Engineer: The target is a heme-binding protein from Chloroflexota, and the sequence may be just one domain of it. The binder is a minibinder of 64 residues.
Target sequence: MCPLFFLAYIGVSVIPTNRRFTMYDKPMLSLEQAQAAVAAMIADYNEDTNRRKVDMAVVDDAGNLLAYARMDRCLRPTFALRKAYTSAVRGMDTLAFSEQLSSQRRSIESFGDSQLIALPGGVVVMKEGAVVGAIGVGGLPSGIDDQSIAQAGLAAMNI
Starting binder: MEKIEPSKNKDGDQVGAMKDGDKIIVVLYKDGKPKVKRMTEDEYQAFLKLFNADDEEAYEKYFS

In silico complex, binder last:
């Protein structure tokens, strides 16, 4: 391979300005952050094990699962996965989503996504104005109490 | 969202916190293990002063 060809390729850097598309950077949750959140949520649940059993999920901004745990003997259908998914794709806590549906008199079915759920217990994870993921907790009699455990998970992520 | 700035001491122990109603949820990671407590704002500020000063009373008083 001729050295002049390599120099010619390097020198061609002075070509006319090309139109460049914008490329954006985004922060992303790590597996380590997701695992830290689940560990904190388990510790928070264990402060009172007389409560109903819960499940706990952390998803990325696309709603893809990063980490999940279910307390032993959590036998009821719970919705941690759907709550986390909903918060990620809607960019808001599931409580806020429920309030939005009510204030707008809009049915959840109008979104065309059967995975959405408007029960409290989903918490959006934000960094610098961007959705980076979400947390969901399910199983307690009140979704507000599920949300409180999810908040402990969020606190552990050091976002 | 009601974020609270995370903290880290000299030993690498980490504190994260979030508001939850009128309480602060505080997660302490020590030796790779989390503990979770709910504090008033005043308790949290007192805890943080001890924690940031590397004072063991932070753990003994608030996470015993």
């Amino acid at each position: 391979m001729c050295p002049l060809f390599f120099l010619a390729y390097i020198g061609v850097s002075v070509i006319p300005t090309n139109r460049r598309f914008t490329m954006y950077d985004k922060p992303m949750l790590s597996l380590e952050q997701a695992q830290a959140a689940v560990a904190a949520m388990i510790a928070d649940y264990n402060e009172d094990t007389n409560r109903r059993k819960v499940d706990m999920a952390v998803v990325d901004d696309a709603g893809n699962l990063l980490a999940y745990a279910r307390m032993d003997r959590c036998l009821r259908p719970t919705f941690a996965l759907r709550k986390a998914y909903t918060s990620a794709v809607r960019g808001m806590d599931t409580l806020a989503f429920s309030e939005q549906l009510s204030s707008q008199r809009r049915s959840i079915e109008s979104f065309g996504d059967s995975q959405l759920i408007a029960l409290p217990g989903g918490v959006v994870v934000m960094k610098e104005g961007a959705v980076v993921g979400a947390i969901g907790v399910g199983g307690l009699p009140s979704g507000i109490d599920d949300q409180s455990i999810a908040q402990a998970g969020l606190a552990a992520m050091n976002i | 969202m009601e974020k609270i700035e995370p903290s880290k001491n000299k030993d690498g122990d980490q504190v994260g916190a979030m508001k939850d109603g009128d309480k602060i949820i505080v997660v302490l990671y020590k030796d790779g293990k989390p503990k979770v407590k709910r504090m008033t704002e005043d308790e949290y500020q007192a805890f943080l002063k001890l924690f940031n000063a590397d004072d063991e009373e932070a753990y003994e008083k608030y996470f015993s």
Where on the target does the binder sit?

Analyst: On a surface built mostly from two helical stretches of the target. One runs from Ala36 to Glu47 and includes Ala39, Ala40 and Asp44. The other runs from Ser148 to Ala156 and leads into a loop with Asn158 and Ile159. The surface has many small alanines, an acidic edge at Asp44 and Glu47, and polar spots at Ser148, Gln151 and Asn158. The binder covers it mainly with its strands. Everything here, structures and outcomes alike, is computed from models of the complex; nothing has been measured.

Engineer: Take the starting design as the template. The first mutant carries M1S and I25Q. The binder's Met1, in a loop, only grazes the target's Asp93 and Val123, while its Ile25, on a strand, lies against the target's Gln151 and Ala152. What happens?

Analyst: The pair is predicted to diminish binding, so the template stays. That is despite new hydrogen bonds: Ser1 reaches the target's Asp93 and Gln151, and Gln25 reaches Asp44 and the backbone of Ser148 and Ala152. Elsewhere, the binder's Val27 loses Ala40, and Arg38 loses its bond to the backbone of Ser148. A likely reason is that polar side chains replace greasy ones beside alanine, but the two mutations are not separated.

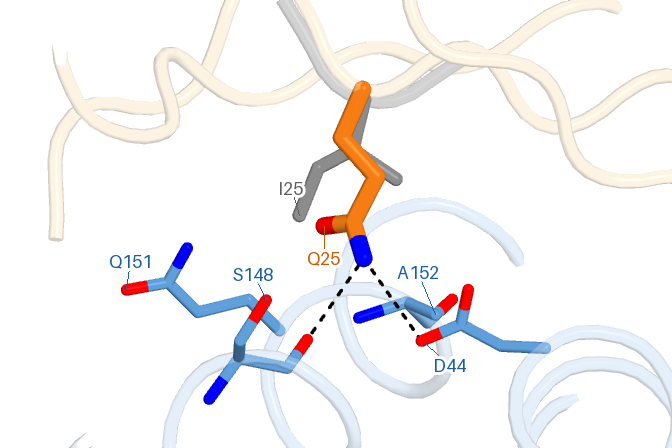
Close-up of I25Q, with the old side chain in gray, the new one in orange and the target's Asp44, Ser148, Gln151 and Ala152 in blue. The close-ups each come from a single predicted structure, whose polar contacts are dashed; the description keeps to bonds found in a majority of the models.

Engineer: Next is K3R. Lys3 sits in a binder loop and has only a marginal contact with the target's Ile159.

Analyst: K3R is predicted to be harmless, neither better nor worse, and the template is unchanged. Arg3 does settle against the target's Ile159 and hydrogen-bonds to its backbone. The positive charge is kept, which may be why so little changes.

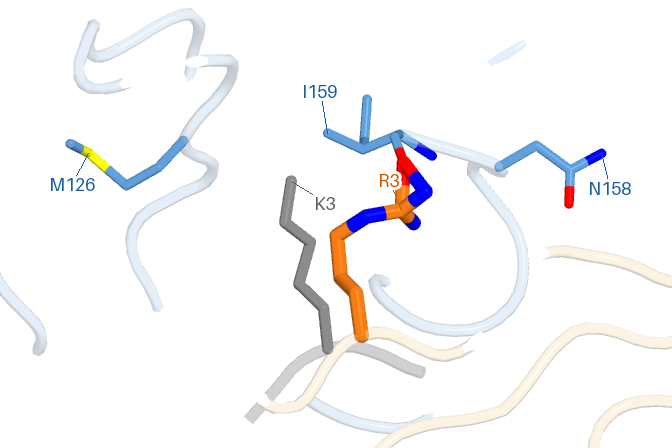
Close-up of K3R near the target's Met126, Asn158 and Ile159.

Engineer: What about E60I? Glu60 is on a binder helix and has no lasting contact with the target.

Analyst: The calculation is indifferent to it, and the template stays. Ile60 makes no lasting contact either, so the interface probably does not feel the swap.

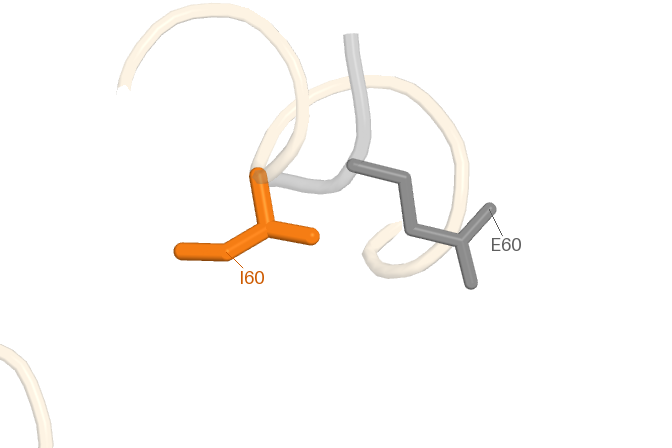
Close-up of E60I, with no target residue close enough to be drawn.

Engineer: Now G16L. Gly16 is on a binder strand, just brushing the target's Ala155.

Analyst: This mutation is favored by the calculation, and the mutant becomes the template. Leu16 rests on the target's Ala156 and Asn158, and the binder's Met18 picks up Gln151. There are losses too: Pro6 leaves Asn158, Asp20 drops its hydrogen bond to Ser148, and Val27 leaves Ala40. Glycine has no side chain to offer, so the gain probably comes from new nonpolar surface against alanine.

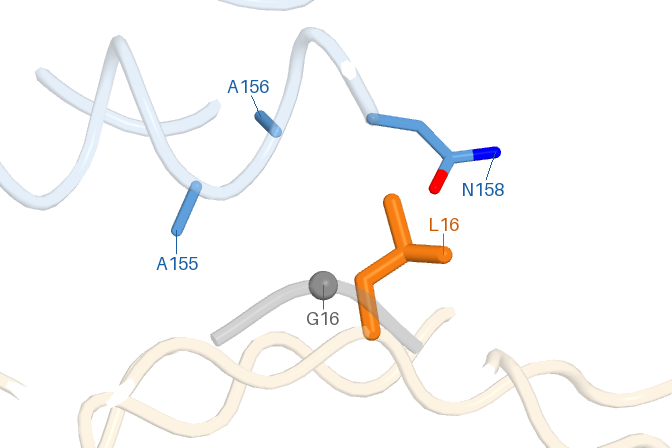
Close-up of G16L near the target's Ala155, Ala156 and Asn158.

Engineer: On that new template, K30R. Lys30 is on a strand but has no steady partner on the target.

Analyst: K30R is predicted to be helpful, and it is carried forward. Yet Arg30 touches the target no more than Lys30 did. The changes are elsewhere in the binder: Asp20 now hydrogen-bonds to the target's Gln151, Val27 meets Ala155 and Val36 meets Ala152, while Met18 lets go of Gln151. The contacts don't show how residue 30 would cause this.

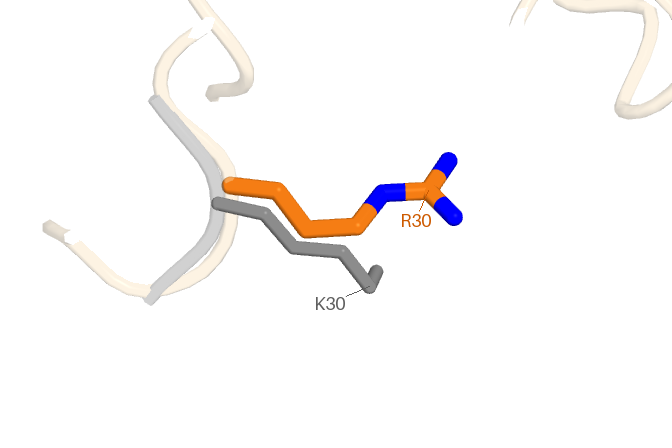
Close-up of K30R, with no target residue close enough to be drawn.

Engineer: The next mutant combines K3F and M18Y. In the current template, Lys3 hydrogen-bonds to the target's Asn158 and lies against Asn158 and Ile159. Met18, on a strand, covers Leu154 and Ala155.

Analyst: The pair is predicted to be very harmful, and the template holds. The model no longer settles on a trustworthy placement for the binder, so there are no new contacts to read. Phe3 gives up a positive charge and a hydrogen bond, and Tyr18 puts a bulky ring where a flexible chain sat. Either could be to blame.

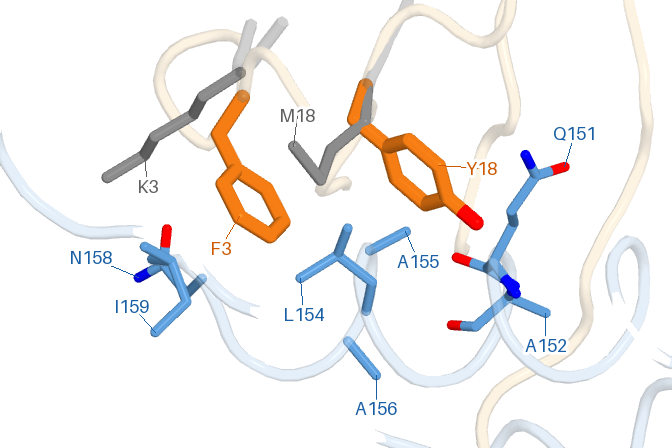
Close-up of K3F and M18Y laid onto the earlier design's pose, near the target's Gln151, Ala152, Leu154, Ala155, Ala156, Asn158 and Ile159.

Engineer: D55S, then. Asp55 is in a binder loop without steady target contact.

Analyst: No real change is predicted, and the template stays as it is. Ser55 has no steady contact with the target either, which fits a position outside the interface.

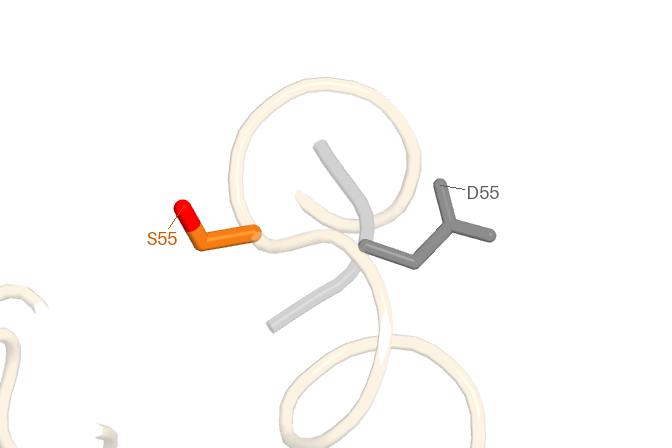
Close-up of D55S, with the old binder laid onto the new pose and no target residue close enough to be drawn.

Engineer: Another double mutant, Y29F with K37R. Both residues are on strands. Tyr29 has only slight contact with the target's Ala36 and Ala156, and Lys37 forms a salt bridge with Glu47.

Analyst: The modelled interface improves, and this mutant becomes the template. Phe29 now lies against the target's Ala156, and Arg37 keeps the salt bridge with Glu47. The binder's Val27 also gains Ala156, while Lys3 loses its packing against Asn158. A ring without a hydroxyl plausibly suits alanine better, but the two mutations arrive together and the credit cannot be divided.

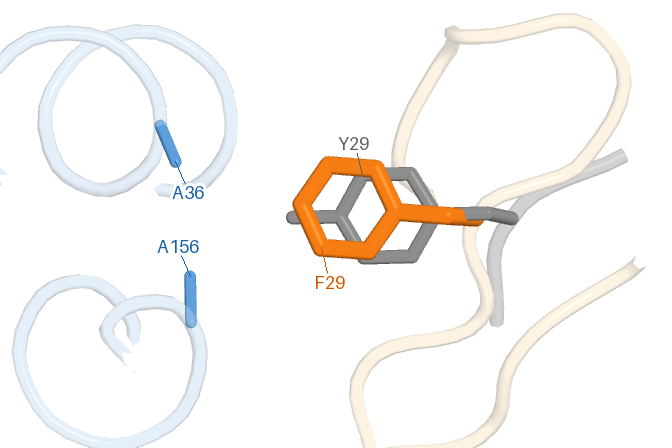
Close-up of Y29F near the target's Ala36 and Ala156.

Engineer: Does residue 37 need its charge? R37N would replace the arginine that bridges to the target's Glu47.

Analyst: R37N is strongly disfavored by the calculation, and the template is kept. The predicted complex loses any reliable arrangement. Asparagine is neutral and cannot form a salt bridge with Glu47, which is the probable cause.

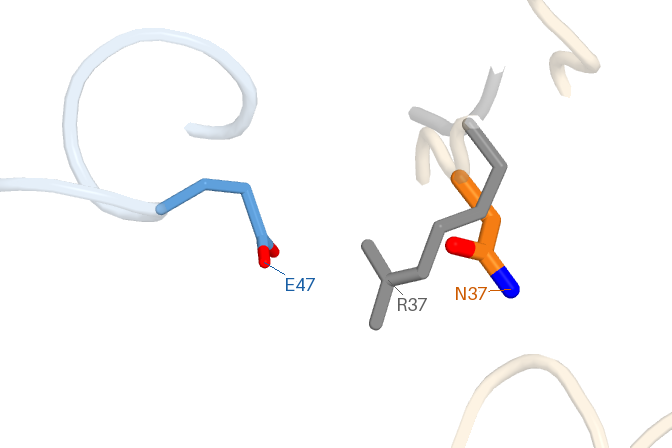
Close-up of R37N near the target's Glu47.

Engineer: I25V is a gentler change at a position already tried. Ile25 now rests on the target's Gln151, Ala152 and Ala155.

Analyst: It is predicted to be neutral, so the template does not move. Val25 keeps Ala152 and Ala155 but gives up Gln151. Valine is slightly smaller but still nonpolar, which probably explains the tolerance.

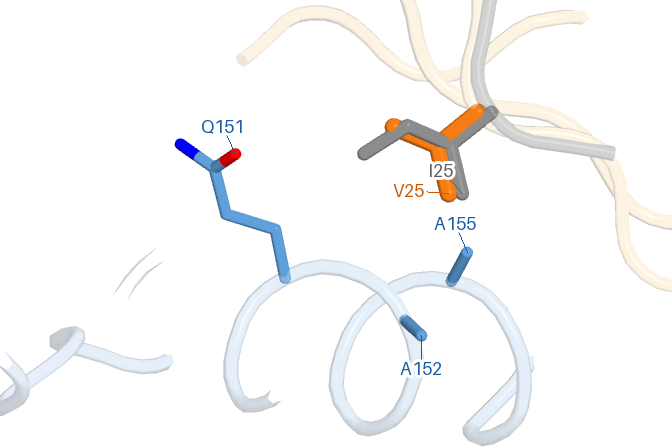
Close-up of I25V near the target's Gln151, Ala152 and Ala155.

Engineer: Now M18V and R38K together. Met18 covers the target's Leu154 and Ala155. Arg38, on a strand, has a salt bridge with Asp44 and hydrogen bonds to both the side chain and the backbone of Ser148.

Analyst: The modelled interface deteriorates badly, and the template stays. Val18 touches the target's Gln151 and Ala155 but no longer Leu154. Lys38 keeps only a hydrogen bond to Ser148. Around them, Leu16 gains Ala155, whereas Ile25 and Val27 both lose it and Lys3 loses Ile159. Valine is shorter than methionine, and the bridge to Asp44 is gone; the mutant does not show which matters more.

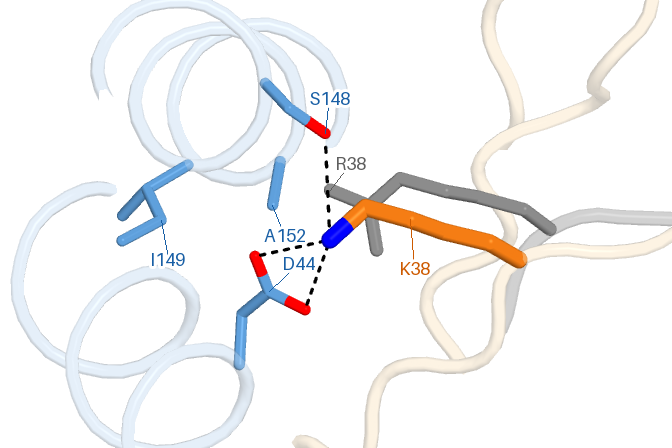
Close-up of R38K near the target's Asp44, Ser148, Ile149 and Ala152.

Engineer: F29N tests the ring that lies against the target's Ala156.

Analyst: F29N is predicted to diminish binding, and the template remains. Asn29 has no steady contact with the target. The binder's Met18 and Asp20 both move against Gln151, while Met1 leaves it. Losing a nonpolar side chain beside alanine is the likely cost.

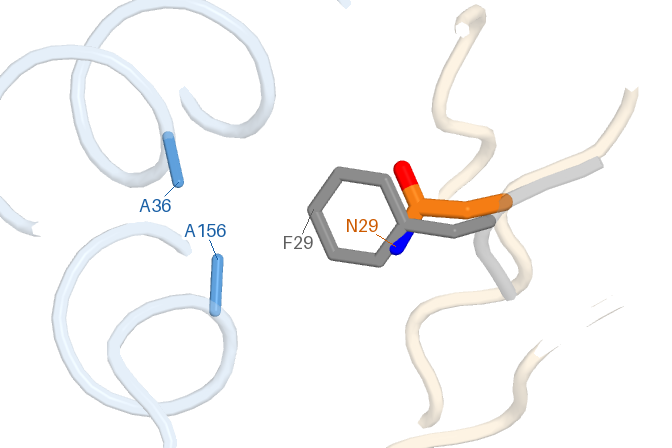
Close-up of F29N near the target's Ala36 and Ala156.

Engineer: And M18F alone? Met18 still sits over the target's Leu154 and Ala155.

Analyst: M18F is predicted to be severely harmful, so methionine stays in the template. Curiously, Phe18 touches the same two target residues, and Lys3 even gains Asn158. The contacts therefore don't explain the drop; a bulky, stiffer ring may simply fit less well than a flexible chain.

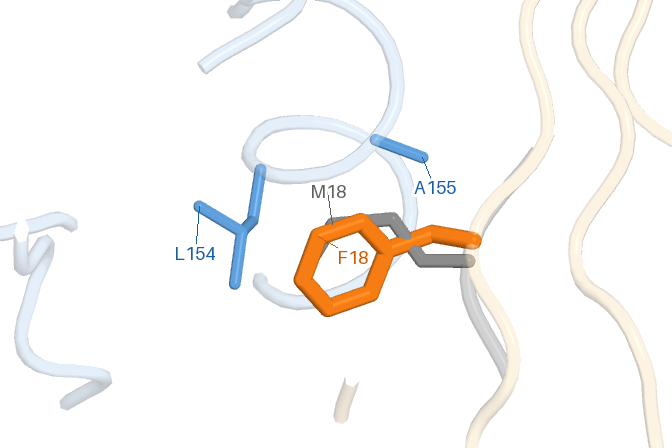
Close-up of M18F near the target's Leu154 and Ala155.

Engineer: P6R is at the edge. Pro6, in a loop, makes only light contact with the target's Asn158.

Analyst: Even so, a large loss of binding is predicted, and the template is unchanged. No dependable pose emerges for the mutant. So slight a contact does not account for the size of the effect, and the cause stays open.

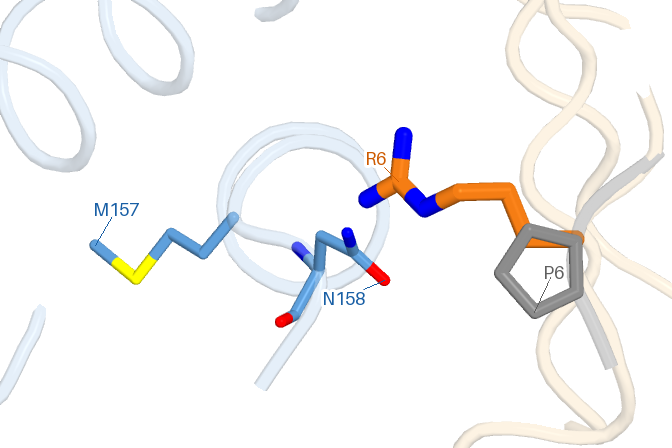
Close-up of P6R laid onto the earlier design's pose, near the target's Met157 and Asn158.

Engineer: R38G removes a whole side chain, the one that bridges to the target's Asp44 and hydrogen-bonds to Ser148 and its backbone.

Analyst: The calculation disfavors it heavily, and the template holds. The binder's placement becomes unreliable. Glycine can replace neither the charge nor the side-chain hydrogen bonds, which is the likely reason.

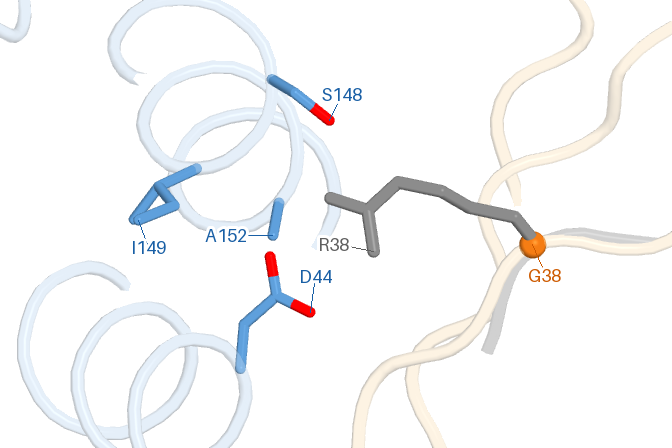
Close-up of R38G laid onto the earlier design's pose, near the target's Asp44, Ser148, Ile149 and Ala152.

Engineer: K3I plus R37H. Lys3 hydrogen-bonds to the target's Asn158 and to the backbone of Ile159, which it also lies against. Arg37 holds the salt bridge with Glu47.

Analyst: The pair is predicted to be deeply harmful, and the template is not replaced. Again the model finds no pose to trust. Isoleucine has no charge and histidine is a weaker positive partner than arginine, so both may hurt, but their shares are unknown.

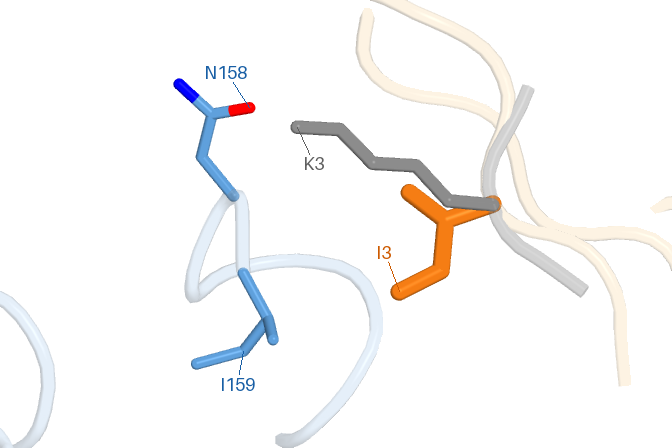
Close-up of K3I laid onto the earlier design's pose, near the target's Asn158 and Ile159.

Engineer: So which design comes out best?

Analyst: The template carrying G16L, K30R, Y29F and K37R. It is predicted to bind far better than the starting design, with a confidently modelled interface.
Best design: MEKIEPSKNKDGDQVLAMKDGDKIIVVLFRDGKPKVRRMTEDEYQAFLKLFNADDEEAYEKYFS

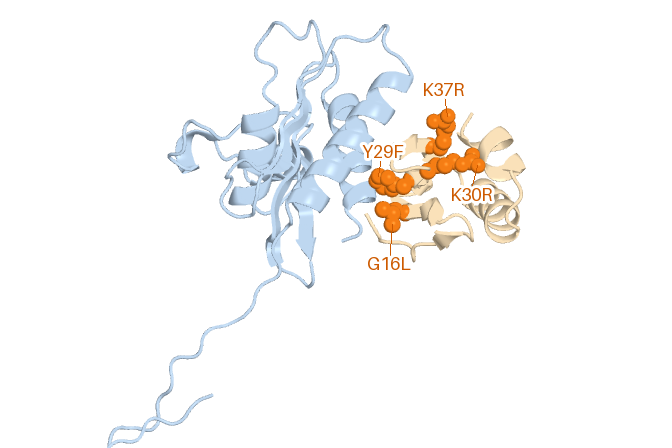
The whole final complex, with the target in pale blue, the binder in pale orange and the side chains that differ from the start as orange spheres.

Engineer: What does this target want from a binder?

Analyst: The predictions favor a nonpolar center flanked by positive charge. Against the target's alanines and Leu154, they favor leucine at 16, isoleucine or valine at 25, and phenylalanine over asparagine at 29. Position 18 looks strict: phenylalanine fails alone, and tyrosine and valine fail in company, so methionine is the safe choice.

On the acidic edge, keep arginine at 38 for Asp44 and Ser148, since glycine there is predicted to be very costly and lysine does badly alongside M18V. Keep a positive charge at 37 for Glu47: lysine and arginine both make the bridge, while asparagine breaks the prediction. At position 3, lysine and arginine both serve near Asn158 and Ile159; the nonpolar swaps fail, though only in pairs. Leave Pro6 alone, even without a clear reason.

Away from the contacts, positions 55 and 60 tolerate change, but K30R shows that a residue with no target contact can still matter. Above all, avoid polar side chains against the alanines and the loss of charge opposite Asp44 and Glu47, and don't judge a mutation by new hydrogen bonds alone.